Client: Which surface does this antibody Fv cover on its target, a DUF4248 domain-containing protein from Prevotellaceae?

Target: MENVNRMYSKTELGLLYFPDATDKDTARRHIMVWIKRCKPLWRELEGMGYDANTKYLPPKMVNAIFEYLGEPGC

Starting design: VH: EVQLVQSGAEVKKPGESLKISCKGSGYNFEYYYLGWVRQMPGKGLEWMGIIIAYANFIRYSPSFQGQVTISADKSITTAYLQWSSLKASDTAMYYCARLEKPPSYYFQHWGQGTLVTVSS VL: DIVMTQTPLSSPVTLGQPASISCRSSQSLVSREGNTALYWLQQRPGQPPRLLIYEASNRASGVPDRFSGSGAGTDFTLKISRVEAEDVGVYYCMQSVQSPYTFGGGTKVEIK

This is the structural model for those sequences.
Amino acid sequence: MENVNRMYSKTELGLLYFPDATDKDTARRHIMVWIKRCKPLWRELEGMGYDANTKYLPPKMVNAIFEYLGEPGC
Amino acid sequence: EVQLVQSGAEVKKPGESLKISCKGSGYNFEYYYLGWVRQMPGKGLEWMGIIIAYANFIRYSPSFQGQVTISADKSITTAYLQWSSLKASDTAMYYCARLEKPPSYYFQHWGQGTLVTVSS
Amino acid sequence: DIVMTQTPLSSPVTLGQPASISCRSSQSLVSREGNTALYWLQQRPGQPPRLLIYEASNRASGVPDRFSGSGAGTDFTLKISRVEAEDVGVYYCMQSVQSPYTFGGGTKVEIK
Repeated sequence: MENVNRMYSKTELGLLYFPDATDKDTARRHIMVWIKRCKPLWRELEGMGYDANTKYLPPKMVNAIFEYLGEPGC
Repeated sequence: EVQLVQSGAEVKKPGESLKISCKGSGYNFEYYYLGWVRQMPGKGLEWMGIIIAYANFIRYSPSFQGQVTISADKSITTAYLQWSSLKASDTAMYYCARLEKPPSYYFQHWGQGTLVTVSS
Repeated sequence: DIVMTQTPLSSPVTLGQPASISCRSSQSLVSREGNTALYWLQQRPGQPPRLLIYEASNRASGVPDRFSGSGAGTDFTLKISRVEAEDVGVYYCMQSVQSPYTFGGGTKVEIK
């Protein structure tokens, strides 16, 4: 799995996984549902410093999301 | 009507560079994944990778990582496949194809193909 | 990587007779949303691939009803109920449940 080397917004990640969403907020909410539903991932993100005010995810968090949820486009 | 139109056939020598193109029309180009598929003469299909232009998000098959560069220019709705130094083994037909949106990703729309011939 | 194994390699068929193509995957093709990410493509001589079947059993637009797909999990079948001359070509299964996407090795259908 190729690691990313830049930050991604939650909205960007949402649209990568759900490019069919009706709007950007729907895409963001959808990916957050998937993330929170995957408890090992959620705990790992919180341990990396994720909180409710996080808008942009550093590469380490994005790579963890890809590892647990699978890469976007699948 | 969704259309993918690829650049014309290429005849090259080993060591030369090449950039082939796939122009999309009839849809919102930057918000769909577009993939590249190789077919060597007389052989089956191989997925090379995908790109979605709005975020410049690219993924390669491990077999092609470091061998080619996938890119796009959303301002002209065009995706590219590029080699810095061609090999004879790069001789193949190259297809671009647009993925349909989730929940399933499948290639509904295909370009016509670009034949690349690399010979000494 | 998910290995996709097609059989037979070649299927010579008398016009009007059925053809059956098998595709087996090394892992389940069921996504976490419950969809089966298995597809069948047709490639006629000299042409780009064409989608025939998506999600194991759904015919793509414009595909005749003599083509049908079935199967679940890891074991899938494409059937052509009565082969016509225009059905000559190579048929591929493909999965998109995980990266890299992988194809079966192809099955050549030809008229004998």

Consultant: It covers the target's helical patch around Leu16, the loop at Pro19, the tail from Glu71 to Cys74, and Trp34. Numbering is sequential along each chain. All structures and binding outcomes here are computed, with no measurements behind them.

Client: What does heavy-chain p.Lys101Ile do?

Consultant: It is predicted to impair binding severely. In CDR-H3, lysine lies against target Pro19 and Asp20 and hydrogen-bonds to the Pro19 backbone. Isoleucine has no side-chain donor, and the variant cannot be placed reliably. The starting design remains our baseline.

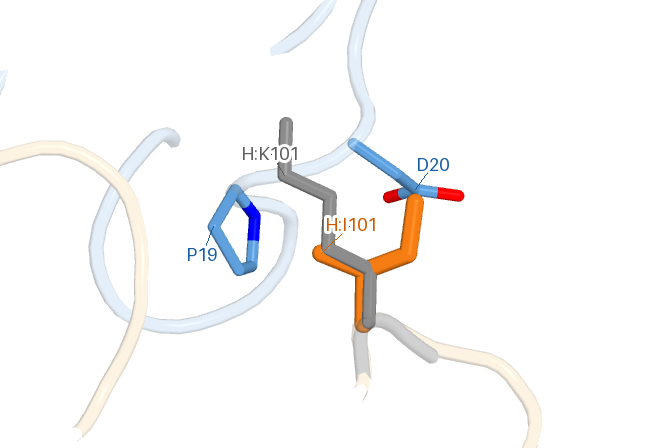
Heavy-chain p.Lys101Ile is overlaid on the earlier pose, with the old side chain gray, the new orange, and target Pro19 and Asp20 blue. The close-ups each come from a single predicted structure, whose polar contacts are dashed; the description keeps to bonds found in a majority of the models.

Client: And heavy-chain p.Tyr105Phe?

Consultant: This is predicted to diminish binding greatly. The CDR-H3 tyrosine rests on target Gly73 and Cys74, whereas phenylalanine yields no dependable pose. The hydroxyl seems important, though the contacts don't show why.

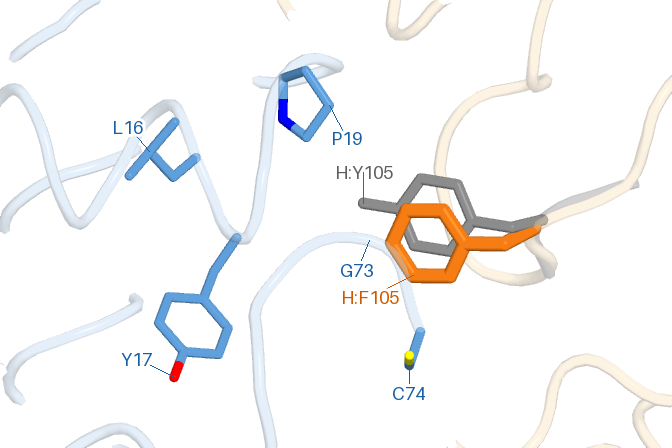
Heavy-chain p.Tyr105Phe is overlaid on the earlier pose near target Gly73 and Cys74.

Client: What about heavy-chain p.Pro102Ser?

Consultant: That step is predicted to improve binding and becomes the baseline. Proline touches target Pro19 and Asp20, while serine makes no lasting contact. Heavy-chain Tyr33 and Tyr105 now reach Pro19, although heavy-chain Lys101 loses its hydrogen bond and its Asp20 contact. Removing the rigid proline may let CDR-H3 settle differently.

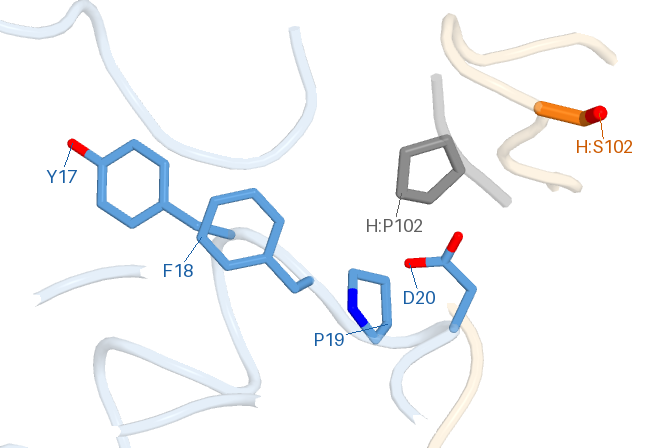
Heavy-chain p.Pro102Ser appears beside target Pro19 and Asp20.

Client: How does heavy-chain p.Lys101Ile fare on this baseline?

Consultant: Again it is predicted to impair binding sharply. Lysine now simply leans on target Pro19, yet isoleucine still leaves the pose uncertain, so the hydrogen bond is probably not the whole explanation.

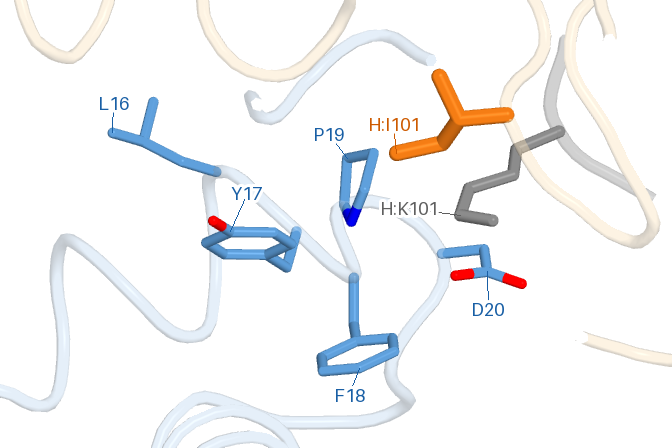
Heavy-chain p.Lys101Ile is superimposed on the earlier pose by target Leu16 through Asp20.

Client: What happens with light-chain p.Arg32Tyr?

Consultant: It is predicted to diminish binding. This CDR-L1 position keeps its contact with target Trp34 and adds packing and a hydrogen bond with target Arg37. Heavy-chain Tyr54 also gains contacts with target Leu16, as does light-chain Tyr101 with target Gly73. These gains don't explain the decline; arginine's charge or flexibility may matter.

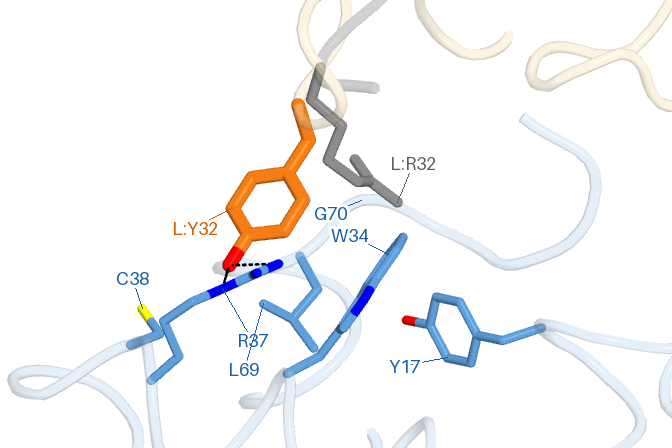
Light-chain p.Arg32Tyr is shown with target Trp34, Arg37 and Leu69.

Client: And heavy-chain p.Lys101Phe?

Consultant: Phenylalanine is predicted to impair binding heavily. Lysine's contact with target Pro19 gives way to an unresolved pose. Aromatic rings often stack well on proline, but this site may need a flexible, charged side chain.

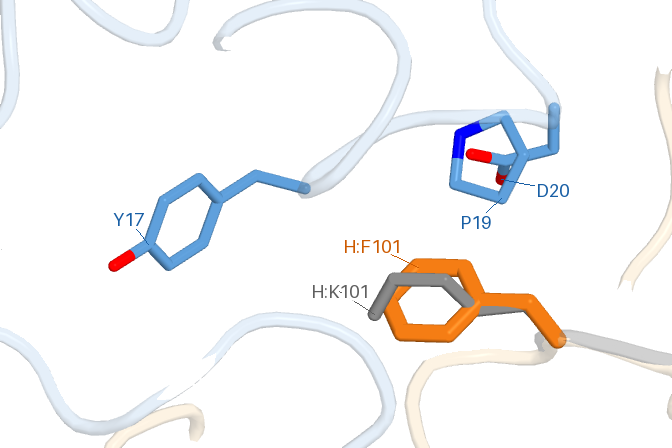
Heavy-chain p.Lys101Phe is laid onto the earlier pose near target Tyr17, Pro19 and Asp20.

Client: What follows from light-chain p.Glu33Met?

Consultant: The mutation is predicted to diminish binding steeply. Glutamate in CDR-L1 sits against target Trp34, and with methionine no trustworthy arrangement emerges. Although methionine generally suits tryptophan, the negative charge may be useful here.

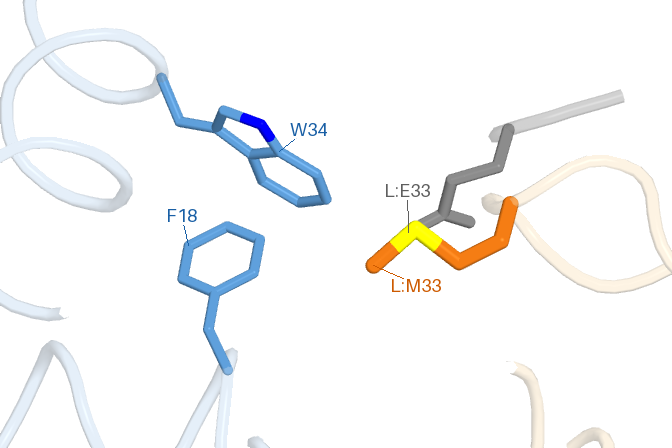
Light-chain p.Glu33Met appears with target Phe18 and Trp34.

Client: How about light-chain p.Arg32Phe?

Consultant: It is predicted to impair binding greatly. Arginine's contact with target Trp34 disappears with no stable replacement, and heavy-chain Lys101 leaves target Pro19. Tyrosine's smaller penalty suggests that a polar tip partly compensates for losing arginine.

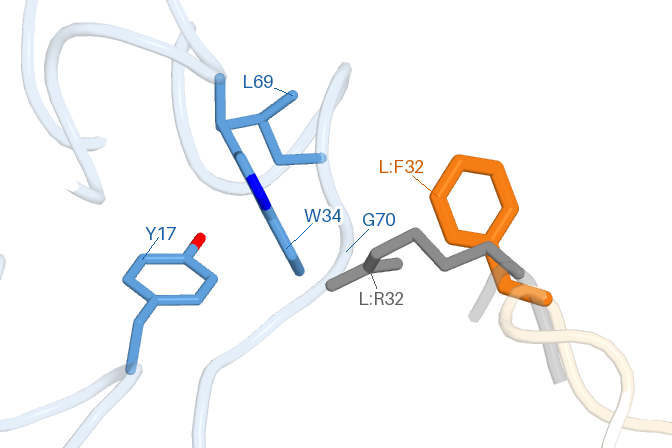
Light-chain p.Arg32Phe is drawn with target Trp34 and Leu69.

Client: What does heavy-chain p.Tyr54Asn do?

Consultant: This step is predicted to diminish binding sharply. The CDR-H2 ring lies across target Glu12 and Leu15. Asparagine gives no reliable pose, perhaps because it is too small to cover that helix surface.

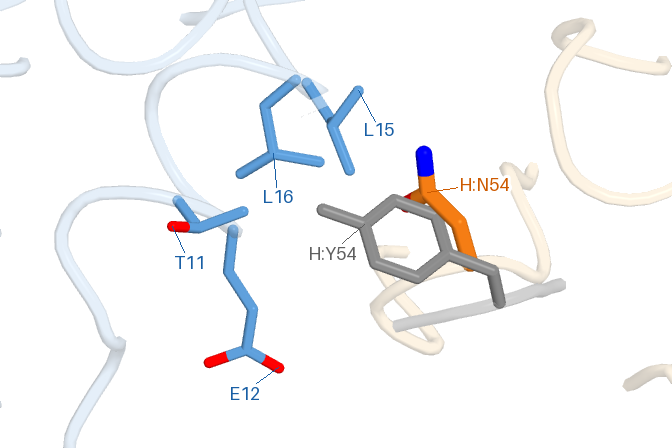
Heavy-chain p.Tyr54Asn is shown by target Glu12, Leu15 and Leu16.

Client: And heavy-chain p.Phe57Leu?

Consultant: Leucine is predicted to impair binding severely. Phenylalanine in CDR-H2 nestles against target Leu16, Phe66 and Pro72, while the variant's placement is uncertain. This nonpolar patch seems to need a broad ring as well as hydrophobicity.

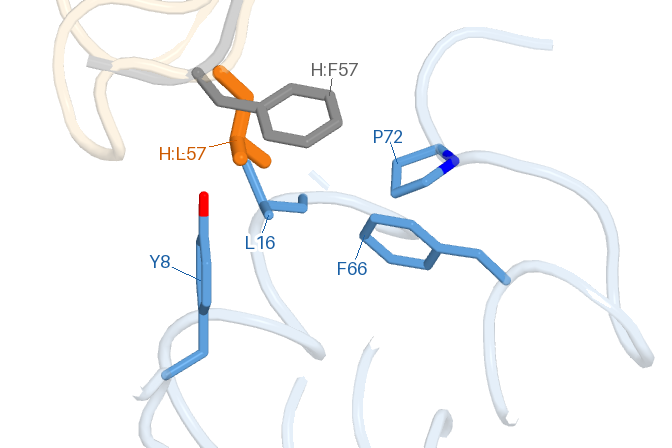
Heavy-chain p.Phe57Leu is overlaid on the earlier pose among target Leu16, Phe66 and Pro72.

Client: What about heavy-chain p.Lys101Val?

Consultant: It is predicted to diminish binding drastically. Lysine reaches target Pro19, but valine produces no convincing complex. Small, larger and aromatic hydrophobic replacements all suffer, which points toward lysine's charge or flexible reach.

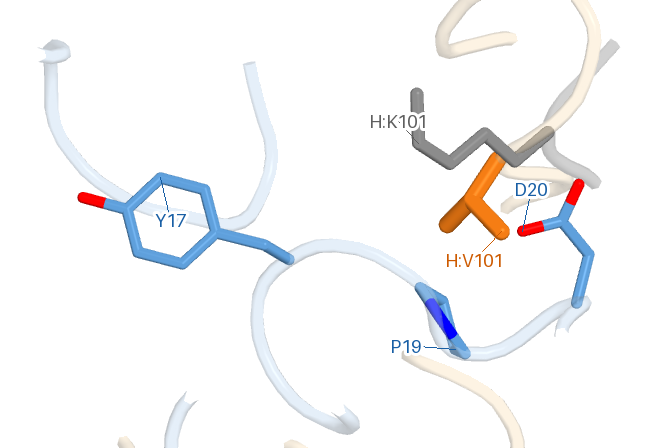
Heavy-chain p.Lys101Val is superimposed on the earlier pose near target Pro19 and Asp20.

Client: How does heavy-chain p.Glu100Ser fare?

Consultant: Serine is predicted to impair binding. Neither residue steadily touches the target. Heavy-chain Tyr33 and Lys101 gain contacts with target Pro72 and Asp20, respectively, and heavy-chain Tyr105 hydrogen-bonds to the target's Tyr17 backbone. That leaves the decline unexplained, though glutamate might help shape CDR-H3.

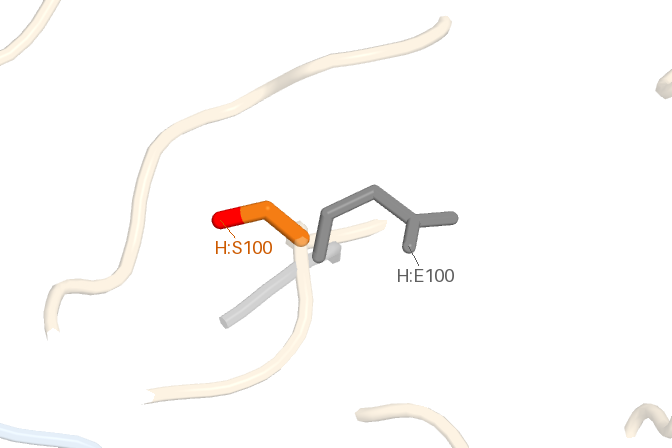
Heavy-chain p.Glu100Ser has no target residue near enough to draw.

Client: What happens with heavy-chain p.Tyr105His?

Consultant: It is predicted to diminish binding strongly. Histidine retains target Gly73 and Cys74 and hydrogen-bonds to the Cys74 backbone, but loses target Pro19. New contacts elsewhere, including light-chain Arg32 with target Leu69, apparently cannot make up for losing tyrosine's longer, hydroxyl-tipped side chain.

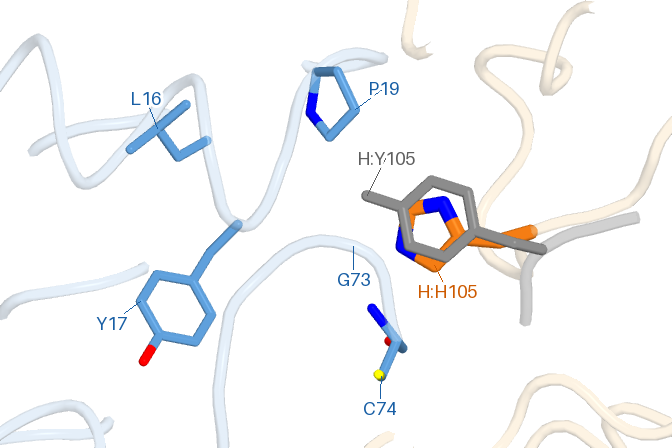
Heavy-chain p.Tyr105His appears with target Pro19, Gly73 and Cys74.

Client: And heavy-chain p.Tyr33Asn?

Consultant: That mutation is predicted to impair binding greatly. The CDR-H1 tyrosine hydrogen-bonds to the target's Leu16 backbone and touches its Pro19 and Gly73. With asparagine the pose is unresolved; its amide can form hydrogen bonds but probably lacks the reach.

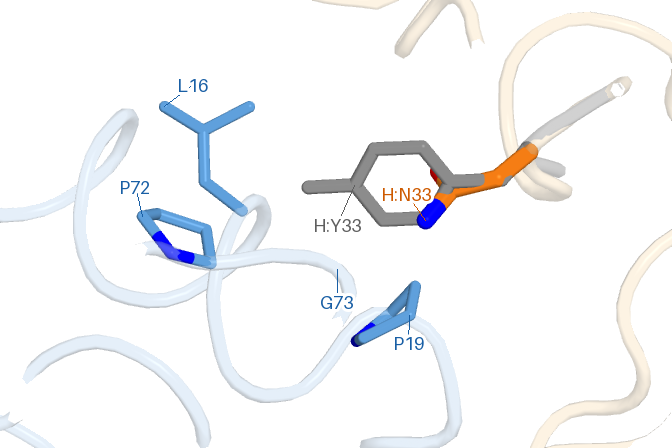
Heavy-chain p.Tyr33Asn is laid onto the earlier pose by target Leu16, Pro19 and Gly73.

Client: What does light-chain p.Ser99Tyr do?

Consultant: It is predicted to boost binding and joins the baseline. Serine in CDR-L3 only grazes target Cys74. Tyrosine lies along target Glu71 through Cys74 and hydrogen-bonds to the Pro72 backbone, plausibly filling unused space beside the tail. Meanwhile, heavy-chain Tyr31 gains target Leu15 and Lys24, and heavy-chain Arg59 loses its hydrogen bond to the target's Glu2 backbone.

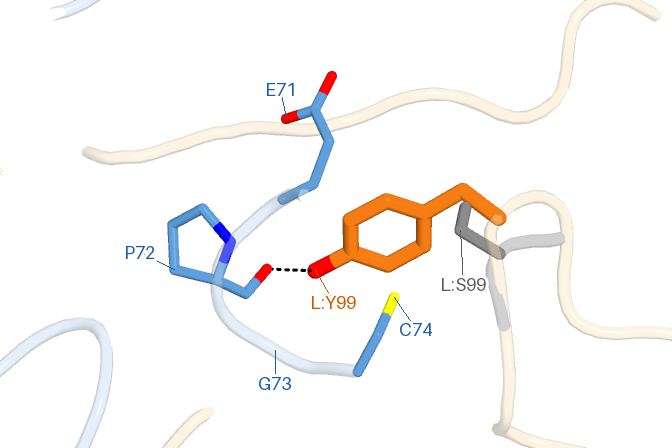
Light-chain p.Ser99Tyr is shown alongside target Glu71 through Cys74.

Client: How about heavy-chain p.Tyr105Leu?

Consultant: This is predicted to diminish binding severely. Tyrosine spans target Pro19, Gly73 and Cys74, whereas leucine keeps only Gly73. It seems too short to bridge the loop and tail.

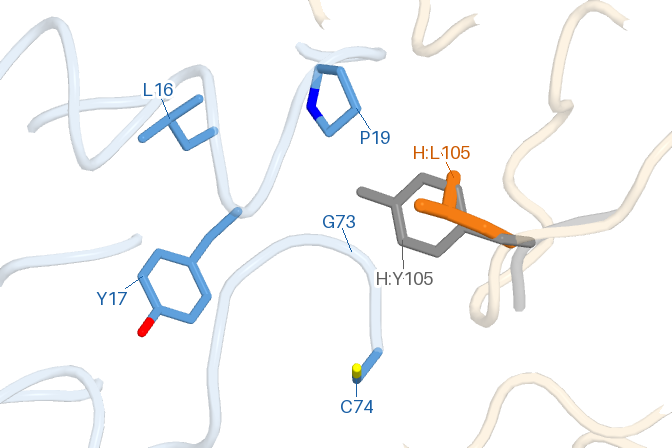
Heavy-chain p.Tyr105Leu is drawn near target Pro19, Gly73 and Cys74.

Client: Which design comes out best?

Consultant: The one carrying heavy-chain p.Pro102Ser / light-chain p.Ser99Tyr. Together, these are predicted to improve binding greatly over the start, with moderate confidence in the modelled interface.

Its sequence: VH: EVQLVQSGAEVKKPGESLKISCKGSGYNFEYYYLGWVRQMPGKGLEWMGIIIAYANFIRYSPSFQGQVTISADKSITTAYLQWSSLKASDTAMYYCARLEKSPSYYFQHWGQGTLVTVSS VL: DIVMTQTPLSSPVTLGQPASISCRSSQSLVSREGNTALYWLQQRPGQPPRLLIYEASNRASGVPDRFSGSGAGTDFTLKISRVEAEDVGVYYCMQSVQYPYTFGGGTKVEIK

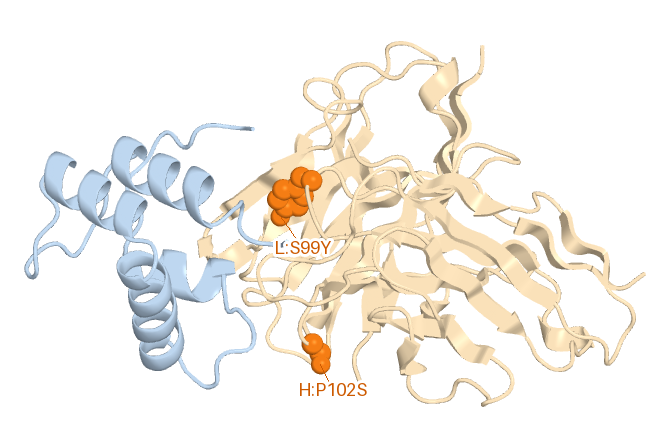
The whole complex shows the target pale blue and the binder pale orange, with heavy-chain Ser102 and light-chain Tyr99 as orange spheres.

Client: So what does this target want from a binder?

Consultant: The predictions favor aromatic rings over its helical patch and tail: heavy-chain Tyr54 on target Glu12 and Leu15, heavy-chain Phe57 by target Phe66, heavy-chain Tyr33 and Tyr105 bridging target Pro19 and Gly73, and light-chain Tyr99 along the tail. They also favor keeping the charged heavy-chain Glu100 and Lys101 and light-chain Arg32 and Glu33, with serine over proline at heavy-chain 102. Heavy-chain Arg59 forms salt bridges with target Glu2 and Glu71, though no mutation tests their value.

The predictions argue against shrinking the rings, removing the hydroxyl of heavy-chain Tyr105, or swapping charged contact residues for hydrophobic ones. Added contacts alone do not ensure better predicted binding.